# Antibody mutations against a rhodanese-related sulfurtransferase

The target is a rhodanese-related sulfurtransferase from Actinomycetota: MDSRPAIDRVLDESREGMRRTQVGELLALVDAGALVVDTRPVEQRERDGELPGALVVDRNVLEWRLDPTSPNRLDVADDPDRVVVVVCNEGYSSSLAAESLRRLGLRNATDLEGGFQAWLSVQPGSGTSRS

The starting antibody Fv, numbered sequentially along each chain: VH: EVQLVQSGAEVKKPGESLKISCKGSGYAFINNYIGWVRQMPGKGLEWMGIISLLENEIRYSPSFQGQVTISADKSITTAYLQWSSLKASDTAMYYCARHRFFGFLNKMDLWGQGTLVTVSS VL: DIVMTQTPLSSPVTLGQPASISCRSSQSVVHRNGYNYLSWLQQRPGQPPRLLIYEASNRASGVPDRFSGSGAGTDFTLKISRVEAEDVGVYYCMQTLEYPHTFGGGTKVEIK

In silico complex, binder last:
């Protein structure tokens, strides 16, 4: 009998067709034209800081802003084959979001493993919370 | 070939309008910022402003706010700097530069060749 | 605005000898992430600026190792270990921590 929360199974399923992005790959992907999309709410960004160079999109409207066929799309959301890396705080909701984008036909949508906190943890000075 | 190519030199009279261009090629244009820098004859560099091509967000130096307009057309990978009414004091060399911002990387690493603007009566 | 002050204004140097250029900011250019957002640019006569050093001490691609940057916070130094004829030009420091980005006034390096 599986005693895990159902959401953990759903996360595992969402990730099966996905090559999750490692923190060390982000800059190279950006240089190659990937969109890095930060879905953290404003309160988390004010508390923990921005991810410089990421596109901020509220999770609640993400699909409409990134669907190339939507009249509400962002100008840069014009290529269904572009790599999109979704970032949440710890890399959980972003996996569900990336799966939702893949269902729209964004076949290279993925997420950042470990989220913003993982990115922050590999930076100089990340071992102390002074800001 | 990664480059920024600017439009050619301009000779104008006071009161005329002008729009100069900066075309990027050989890199992913949308994930980079384009900054504009003025250099008056015999003087140093002055930062004028920057445009985020990802969001079309623009920031101006206070000295240039309301004096120029920065814009871009992502479909042809081109940024613009424009004046509605030139002054003789606008005579200068104008550079565009790619500014890479991602994570903790922060550098102006690619510069256009410059556009000389001469404004005289 | 962060004011960037360079010294000296002019640095005449004998070929093969070192040059050292100082840049001081009116307030810290250290981001809360620990990085010093201070760059050094070179402008050779008649040419556009060229990035030499970013984040205080990182050499840009293609920059010879005779160029080095050092410093933190408000005090920064660019050193050229052995000046060559091609190093003639004006050198600028630039902070990119906050808007507006600001340049130092420039230091002219010339061969005496």
């Amino acid at each position: 009998m599986d005693s895990r929360p159902a959401i953990d199974r759903v996360l595992d399923e969402s990730r099966e067709g996905m090559r999750r992005t490692q923190v060390g790959e982000l800059l190279a992907l950006v240089d190659a034209g990937a969109l890095v999309v930060d879905t953290r709410p404003v309160e988390q960004r004010e508390r923990d800081g921005e991810l410089p160079g990421a596109l901020v999109v509220d999770r609640n409207v993400l699909e409409w802003r990134l669907d190339p066929t939507s009249p509400n799309r962002l100008d840069v959301a014009d290529d269904p084959d572009r790599v999109v890396v979704v970032v949440c705080n710890e890399g959980y909701s972003s996996s569900l979001a990336a799966e939702s984008l893949r269902r729209l036909g964004l076949r290279n949508a993925t997420d950042l493993e470990g989220g913003f906190q993982a990115w922050l943890s590999v930076q100089p000075g990340s071992g102390t919370s002074r800001s | 070939e990664v480059q920024l190519v600017q439009s050619g030199a301009e000779v104008k009279k006071p009161g005329e309008s002008l729009k100069i261009s900066c075309k990027g090629s050989g890199y992913a244009f949308i994930n980079n910022y384009i900054g504009w820098v003025r250099q008056m004859p015999g003087k140093g560099l002055e930062w004028m402003g920057i445009i985020s091509l990802l969001e079309n967000e623009i920031r101006y130096s206070p000295s240039f706010q309301g004096q120029v307009t920065i814009s871009a057309d992502k479909s042809i990978t081109t940024a613009y700097l424009q004046w509605s009414s030139l002054k003789a004091s606008d005579t200068a060399m104008y550079y565009c530069a790619r500014h890479r911002f991602f994570g903790f990387l922060n550098k102006m690493d690619l510069w256009g060749q410059g556009t000389l603007v001469t404004v005289s009566s | 605005d962060i004011v960037m002050t360079q010294t000296p204004l002019s640095s005449p140097v004998t070929l093969g000898q070192p040059a050292s250029i100082s840049c001081r900011s009116s307030q810290s250019v250290v981001h809360r992430n620990g990085y010093n957002y201070l760059s050094w640019l070179q402008q050779r006569p008649g040419q556009p600026p060229r990035l030499l050093i970013y984040e205080a001490s990182n050499r840009a691609s293609g920059v010879p190792d005779r160029f080095s940057g050092s410093g933190a916070g408000t005090d920064f130094t660019l050193k050229i270990s052995r000046v060559e004829a091609e190093d003639v030009g004006v050198y600028y420091c630039m902070q990119t921590l906050e808007y507006p980005h600001t340049f130092g006034g420039g230091t002219k390096v010339e061969i005496k």

Every structure and outcome here is a computed prediction, with nothing measured in a laboratory.

## Heavy CDR3 and its neighbors

How does a candidate changing heavy tyrosine 33 to phenylalanine, heavy glycine 103 to leucine and light arginine 32 to valine stack up against the starting reference? The glycine shares a backbone hydrogen bond with target Pro52, while the other two only graze the target.

Far behind it in predicted binding, with no reliable pose. Leucine may crowd the loop, but the three effects cannot be separated.

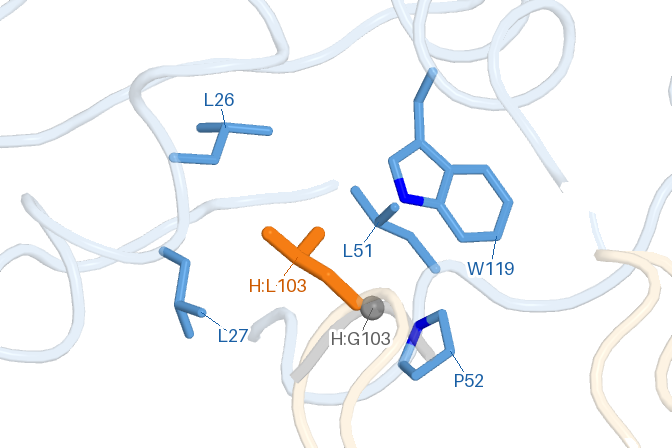
Heavy glycine 103 (gray) to leucine (orange), with target Leu27, Pro52 and Trp119 (blue). Here and below, any dashes link polar atoms that lie close in one sampled model; a bond that most other predictions lack is treated as absent in the text.

Heavy Phe102 rests against target Leu26, Leu27, Val30, Val36 and Gly53. Would you expect mutating this phenylalanine to histidine to help engagement?

No, it should hinder engagement severely. No dependable pose emerges, probably because a smaller, polar ring suits this hydrophobic pocket poorly.

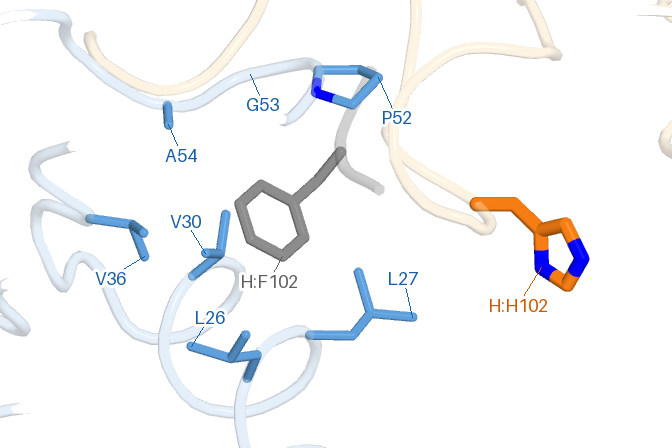
Heavy phenylalanine 102 to histidine, overlaid on the reference pose near target Leu26, Val30 and Val36.

Does heavy phenylalanine 102 to isoleucine, in that same pocket, leave binding intact?

No, it greatly impairs predicted binding, and the antibody's placement is uncertain. Hydrophobicity alone seems insufficient, since a short, branched side chain lacks the ring's reach and flat face.

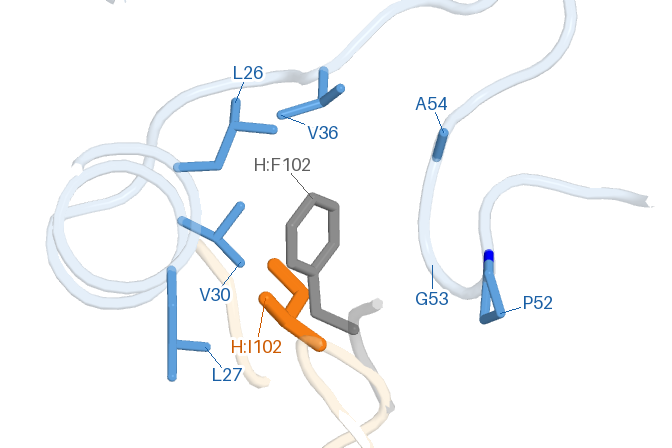
Heavy phenylalanine 102 to isoleucine, overlaid on the reference pose near target Leu27, Val30 and Val36.

Heavy Phe104 lies against target Trp119 and Gln123. Does changing this phenylalanine to asparagine reduce affinity?

No, predicted affinity increases, and this candidate becomes the reference. Heavy Asn104 hydrogen-bonds to target Gln123, and heavy Phe101 settles against target Gly53. A smaller, polar side chain may fit better beside the glutamine.

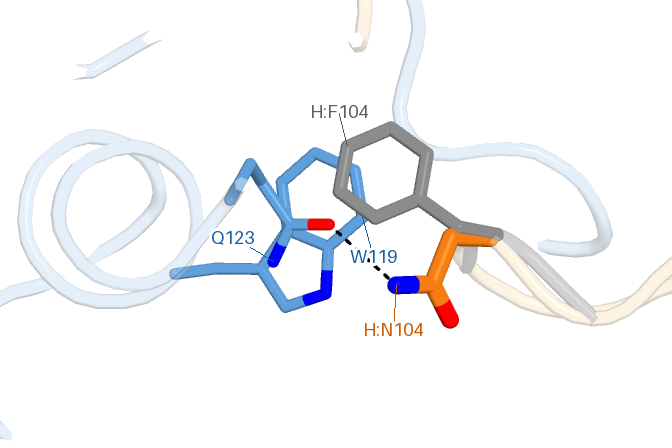
Heavy phenylalanine 104 to asparagine, beside target Trp119 and Gln123.

## Light CDR1 and the heavy loops

Heavy Phe101 contacts target Pro52 and Gly53, while light Asn33 skims target Gln123 and Pro124. How does heavy phenylalanine 101 to tryptophan, with light asparagine 33 to phenylalanine, compare with the reference?

Ahead of it in modelled binding, so both mutations carry forward. Light Phe33 meets target Gly49, Trp119 and Leu120 and makes a backbone hydrogen bond with Gly125. Light Tyr35 replaces heavy Asn104 as target Gln123's hydrogen-bond partner. Heavy Trp101 makes little contact, which suggests, without proving, that the gain comes from the light-chain ring covering hydrophobic surface.

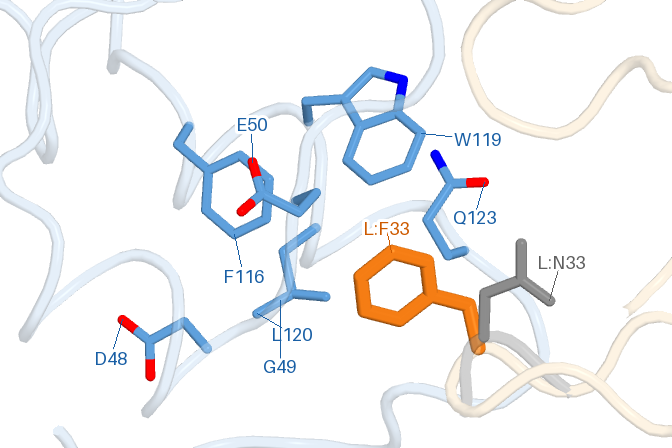
Light asparagine 33 to phenylalanine, near target Gly49, Trp119 and Leu120.

Should heavy alanine 28 to arginine plus heavy glycine 103 to isoleucine help engagement? The alanine brushes target Val30 through Gly33, and the glycine bonds to target Pro52's backbone.

No, engagement is predicted to suffer greatly. Heavy Ile103 keeps that bond and reaches target Leu27, Leu51 and Trp119, but the pose shifts. Heavy Arg28 forms a salt bridge with target Asp79 while approaching the like-charged Arg82. Crowding, repulsion or both may outweigh the added contacts.

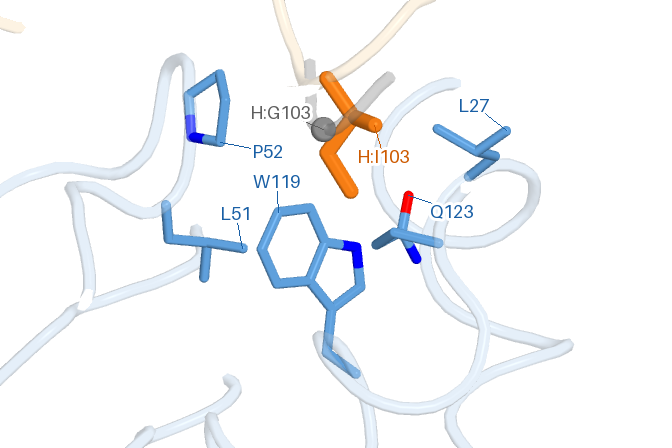
Heavy glycine 103 to isoleucine, among target Leu27, Leu51, Pro52 and Trp119.

Does binding survive heavy phenylalanine 102 to leucine together with light phenylalanine 33 to asparagine? The first ring fills the pocket around target Val30, and the second covers target Trp119 and Leu120.

No, predicted binding is badly impaired, leaving no trustworthy pose. Removing both rings probably weakens two hydrophobic anchors at once.

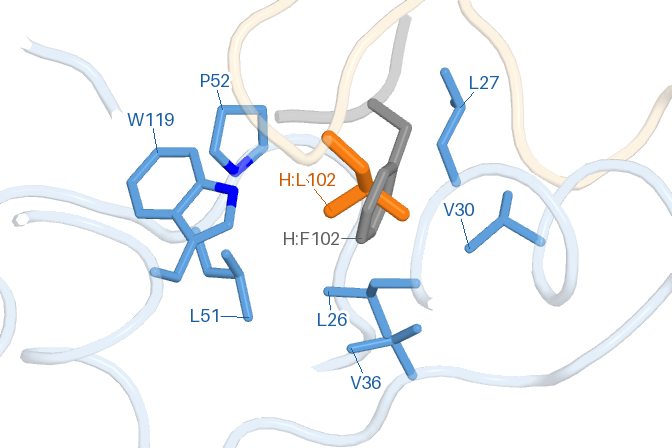
Heavy phenylalanine 102 to leucine, near target Leu26, Leu27, Val30 and Val36.

Heavy Leu54 touches target Leu55. Does heavy leucine 54 to phenylalanine reduce affinity when paired with light phenylalanine 33 to asparagine at the target's Trp119 patch?

Yes, computed affinity drops sharply. Heavy Phe54 contacts target Gly53 instead, and light Asn33 hardly reaches the surface. Heavy Lys74 loses its salt bridge to target Asp75, and light Tyr35 its hydrogen bond to target Gln123. Poorer packing at both mutated sites may contribute.

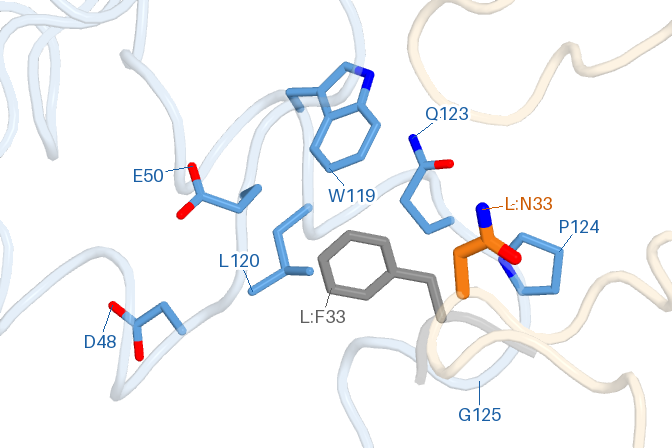
Light phenylalanine 33 to asparagine, near target Trp119, Gln123 and Pro124.

Where does a candidate with heavy asparagine 56 to tyrosine, heavy phenylalanine 102 to tyrosine and heavy leucine 105 to phenylalanine stand? In the reference, these residues respectively hydrogen-bond to target Asp75, fill the hydrophobic pocket and touch target Leu27.

Far behind in predicted binding, without a credible pose. Burying a hydroxyl in the pocket could be costly, though either other mutation might also be responsible.

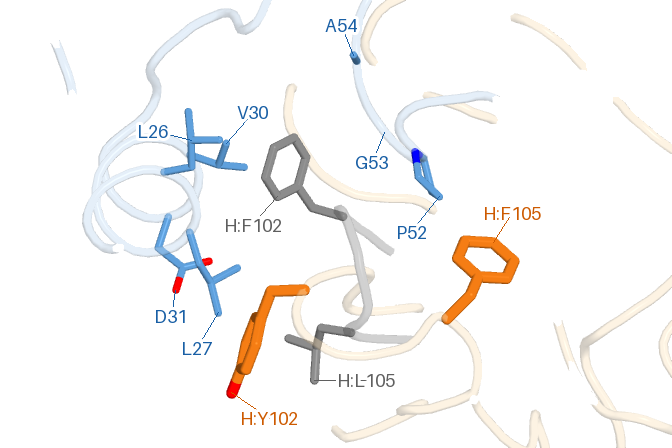
Heavy phenylalanine 102 to tyrosine and leucine 105 to phenylalanine, overlaid on the reference pose near target Leu27 and Val30.

Light Arg32 hydrogen-bonds to target Arg47's backbone and leans on Gly49. Would you expect changing light arginine 32 to asparagine to help?

No, it should hinder engagement. Light Asn32 finds no lasting contact, and light Phe33 trades target Gly49 for Gln123. Asparagine is probably too short to reach the backbone that arginine holds.

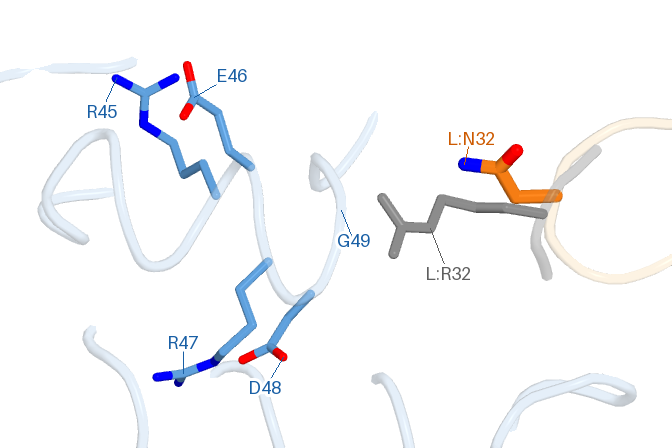
Light arginine 32 to asparagine, beside target Arg47, Asp48 and Gly49.

Is binding preserved by heavy tryptophan 101 to phenylalanine, heavy asparagine 104 to proline and light phenylalanine 33 to asparagine? The tryptophan grazes target Pro52 and Gly53, heavy Asn104 skims target Trp119 and Gln123, and the light-chain ring covers the Trp119 patch.

No, modelled binding deteriorates greatly, and no clear pose forms. Apart from the proline, this is the earlier reference that introduced heavy Asn104. Proline's rigid backbone therefore seems to distort the loop.

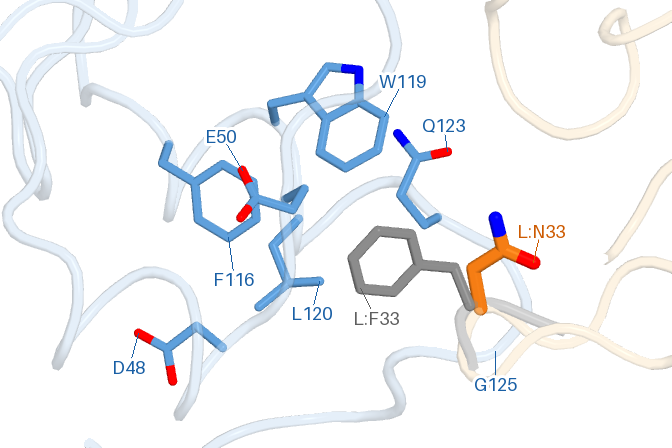
Light phenylalanine 33 to asparagine, overlaid on the reference pose near target Trp119 and Leu120.

Does light phenylalanine 33 to asparagine alone reduce affinity? This residue contacts target Gly49, Trp119, Leu120 and Gly125.

Yes, predicted affinity decreases. Light Asn33 merely brushes target Pro124 and Gly125, and target Gln123's hydrogen bond returns from light Tyr35 to heavy Asn104. Lost hydrophobic packing is the likely cause. The steeper falls when heavy Leu102 or Phe54 accompanies this mutation suggest that each carries its own cost.

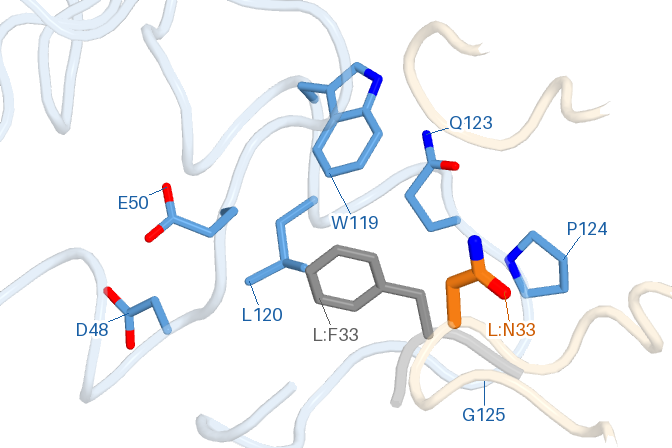
Light phenylalanine 33 to asparagine, with target Trp119, Leu120, Pro124 and Gly125.

How does heavy tryptophan 101 to tyrosine, with light phenylalanine 33 to leucine, measure up? The tryptophan sits loosely by target Pro52 and Gly53, and the phenylalanine covers target Trp119 and Leu120.

Behind the reference in computed binding. Heavy Tyr101 presses against target Pro52 and Gly53, and light Leu33 against target Pro52 and Trp119. The backbone bond to target Gly125 and heavy Lys74's salt bridge both disappear, which may explain the decline.

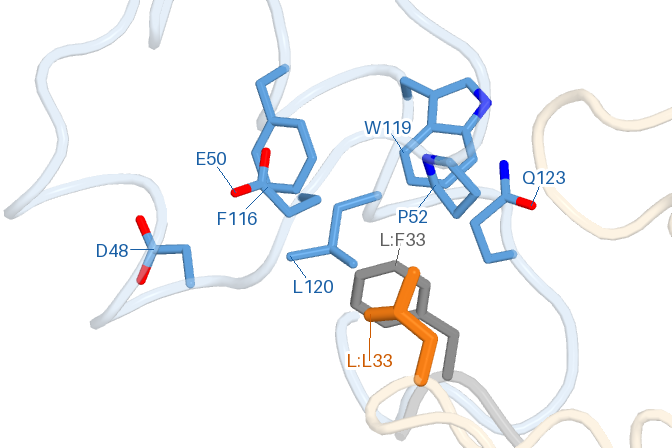
Light phenylalanine 33 to leucine, near target Pro52, Trp119 and Leu120.

## Heavy CDR2, heavy CDR3 and light CDR1

Heavy Glu55 lies at the edge of target Ala54, Leu55 and Val56. Would heavy glutamate 55 to glutamine aid engagement alongside heavy tryptophan 101 to phenylalanine, by target Pro52, and light phenylalanine 33 to leucine, on target Trp119?

Yes, it should help, and all three mutations enter the reference. Heavy Gln55 hydrogen-bonds to the backbone of target Gly53 and Ala54, while heavy Phe101 rests on target Pro52 and Gly53. Light Leu33 contacts target Trp119 and Gln123, this time keeping the Gly125 bond. Heavy Lys74's salt bridge moves to target Asp78. Unlike glutamate, glutamine can donate hydrogen bonds to backbone carbonyls, a plausible advantage that this candidate does not isolate.

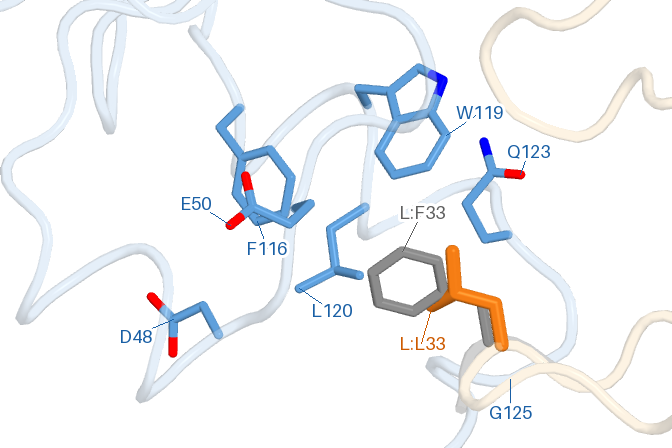
Light phenylalanine 33 to leucine, beside target Trp119, Gln123 and Gly125.

Do heavy phenylalanine 102 to tryptophan and light leucine 33 to asparagine leave binding intact? The phenylalanine occupies the pocket, including target Leu51 and Ala54, and the leucine lies on target Trp119 and Gln123.

No, they impair predicted binding. Heavy Trp102 keeps the pocket contacts and adds target Pro52, but heavy Phe101 leaves target Gly53, and light Asn33 only grazes target Pro124. The light mutation could account for the loss, so tryptophan may be tolerated.

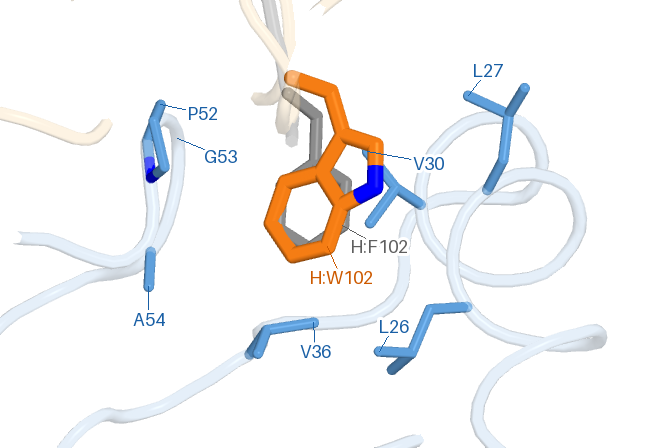
Heavy phenylalanine 102 to tryptophan, among target Leu26, Val30, Val36 and Pro52.

Does affinity fall with heavy glutamine 55 to glutamate and light histidine 31 to tyrosine? The glutamine bonds to target Gly53 and Ala54, while the histidine lightly touches target Pro52.

Yes, predicted affinity falls steeply, with no convincing pose. A negative charge beside backbone carbonyls may be unfavorable, but earlier references dock with heavy Glu55, so the bulkier tyrosine may matter too.

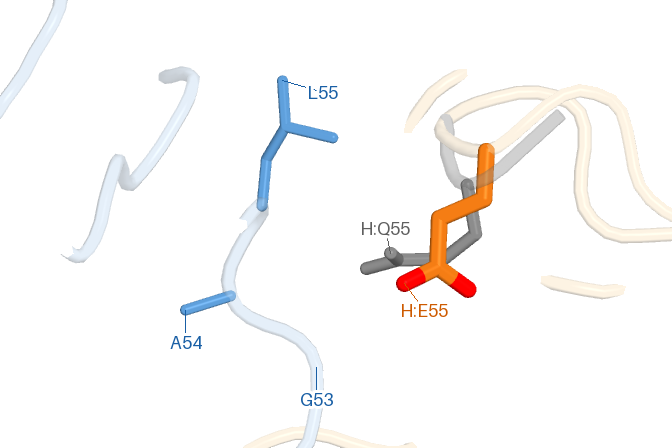
Heavy glutamine 55 to glutamate, beside target Gly53, Ala54 and Leu55.

## The whole interface

The best candidate overall carries heavy glutamate 55 to glutamine, heavy phenylalanine 104 to asparagine and light asparagine 33 to leucine. Its interface is confidently modelled, and its predicted binding far exceeds the start's.

Its sequence: VH: EVQLVQSGAEVKKPGESLKISCKGSGYAFINNYIGWVRQMPGKGLEWMGIISLLQNEIRYSPSFQGQVTISADKSITTAYLQWSSLKASDTAMYYCARHRFFGNLNKMDLWGQGTLVTVSS VL: DIVMTQTPLSSPVTLGQPASISCRSSQSVVHRLGYNYLSWLQQRPGQPPRLLIYEASNRASGVPDRFSGSGAGTDFTLKISRVEAEDVGVYYCMQTLEYPHTFGGGTKVEIK

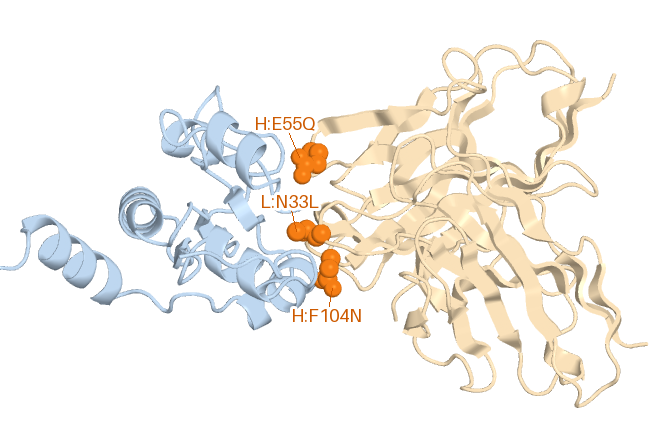
The final complex, with the target pale blue, the antibody pale orange and mutated side chains as orange spheres.

The predictions favor a large, nonpolar aromatic ring at heavy 102, with phenylalanine best supported, in the pocket lined by target Leu26, Leu27, Val30 and Val36. They also favor a hydrophobic residue, leucine or phenylalanine, at light 33 against target Trp119.

Around these anchors, they prefer neutral amides at heavy 55 and 104, and arginine's reach at light 32. Heavy Asn31 and Gly103 hydrogen-bond to the target's backbone and light Tyr35 to its Gln123, while heavy Arg100 and Lys74 pair with target Asp31 and Asp78.

They disfavor histidine or aliphatic residues at heavy 102, proline at heavy 104, asparagine at light 32 or 33, and probably phenylalanine at heavy 54. Bulk at heavy 103 also looks risky, though it appears only alongside other mutations.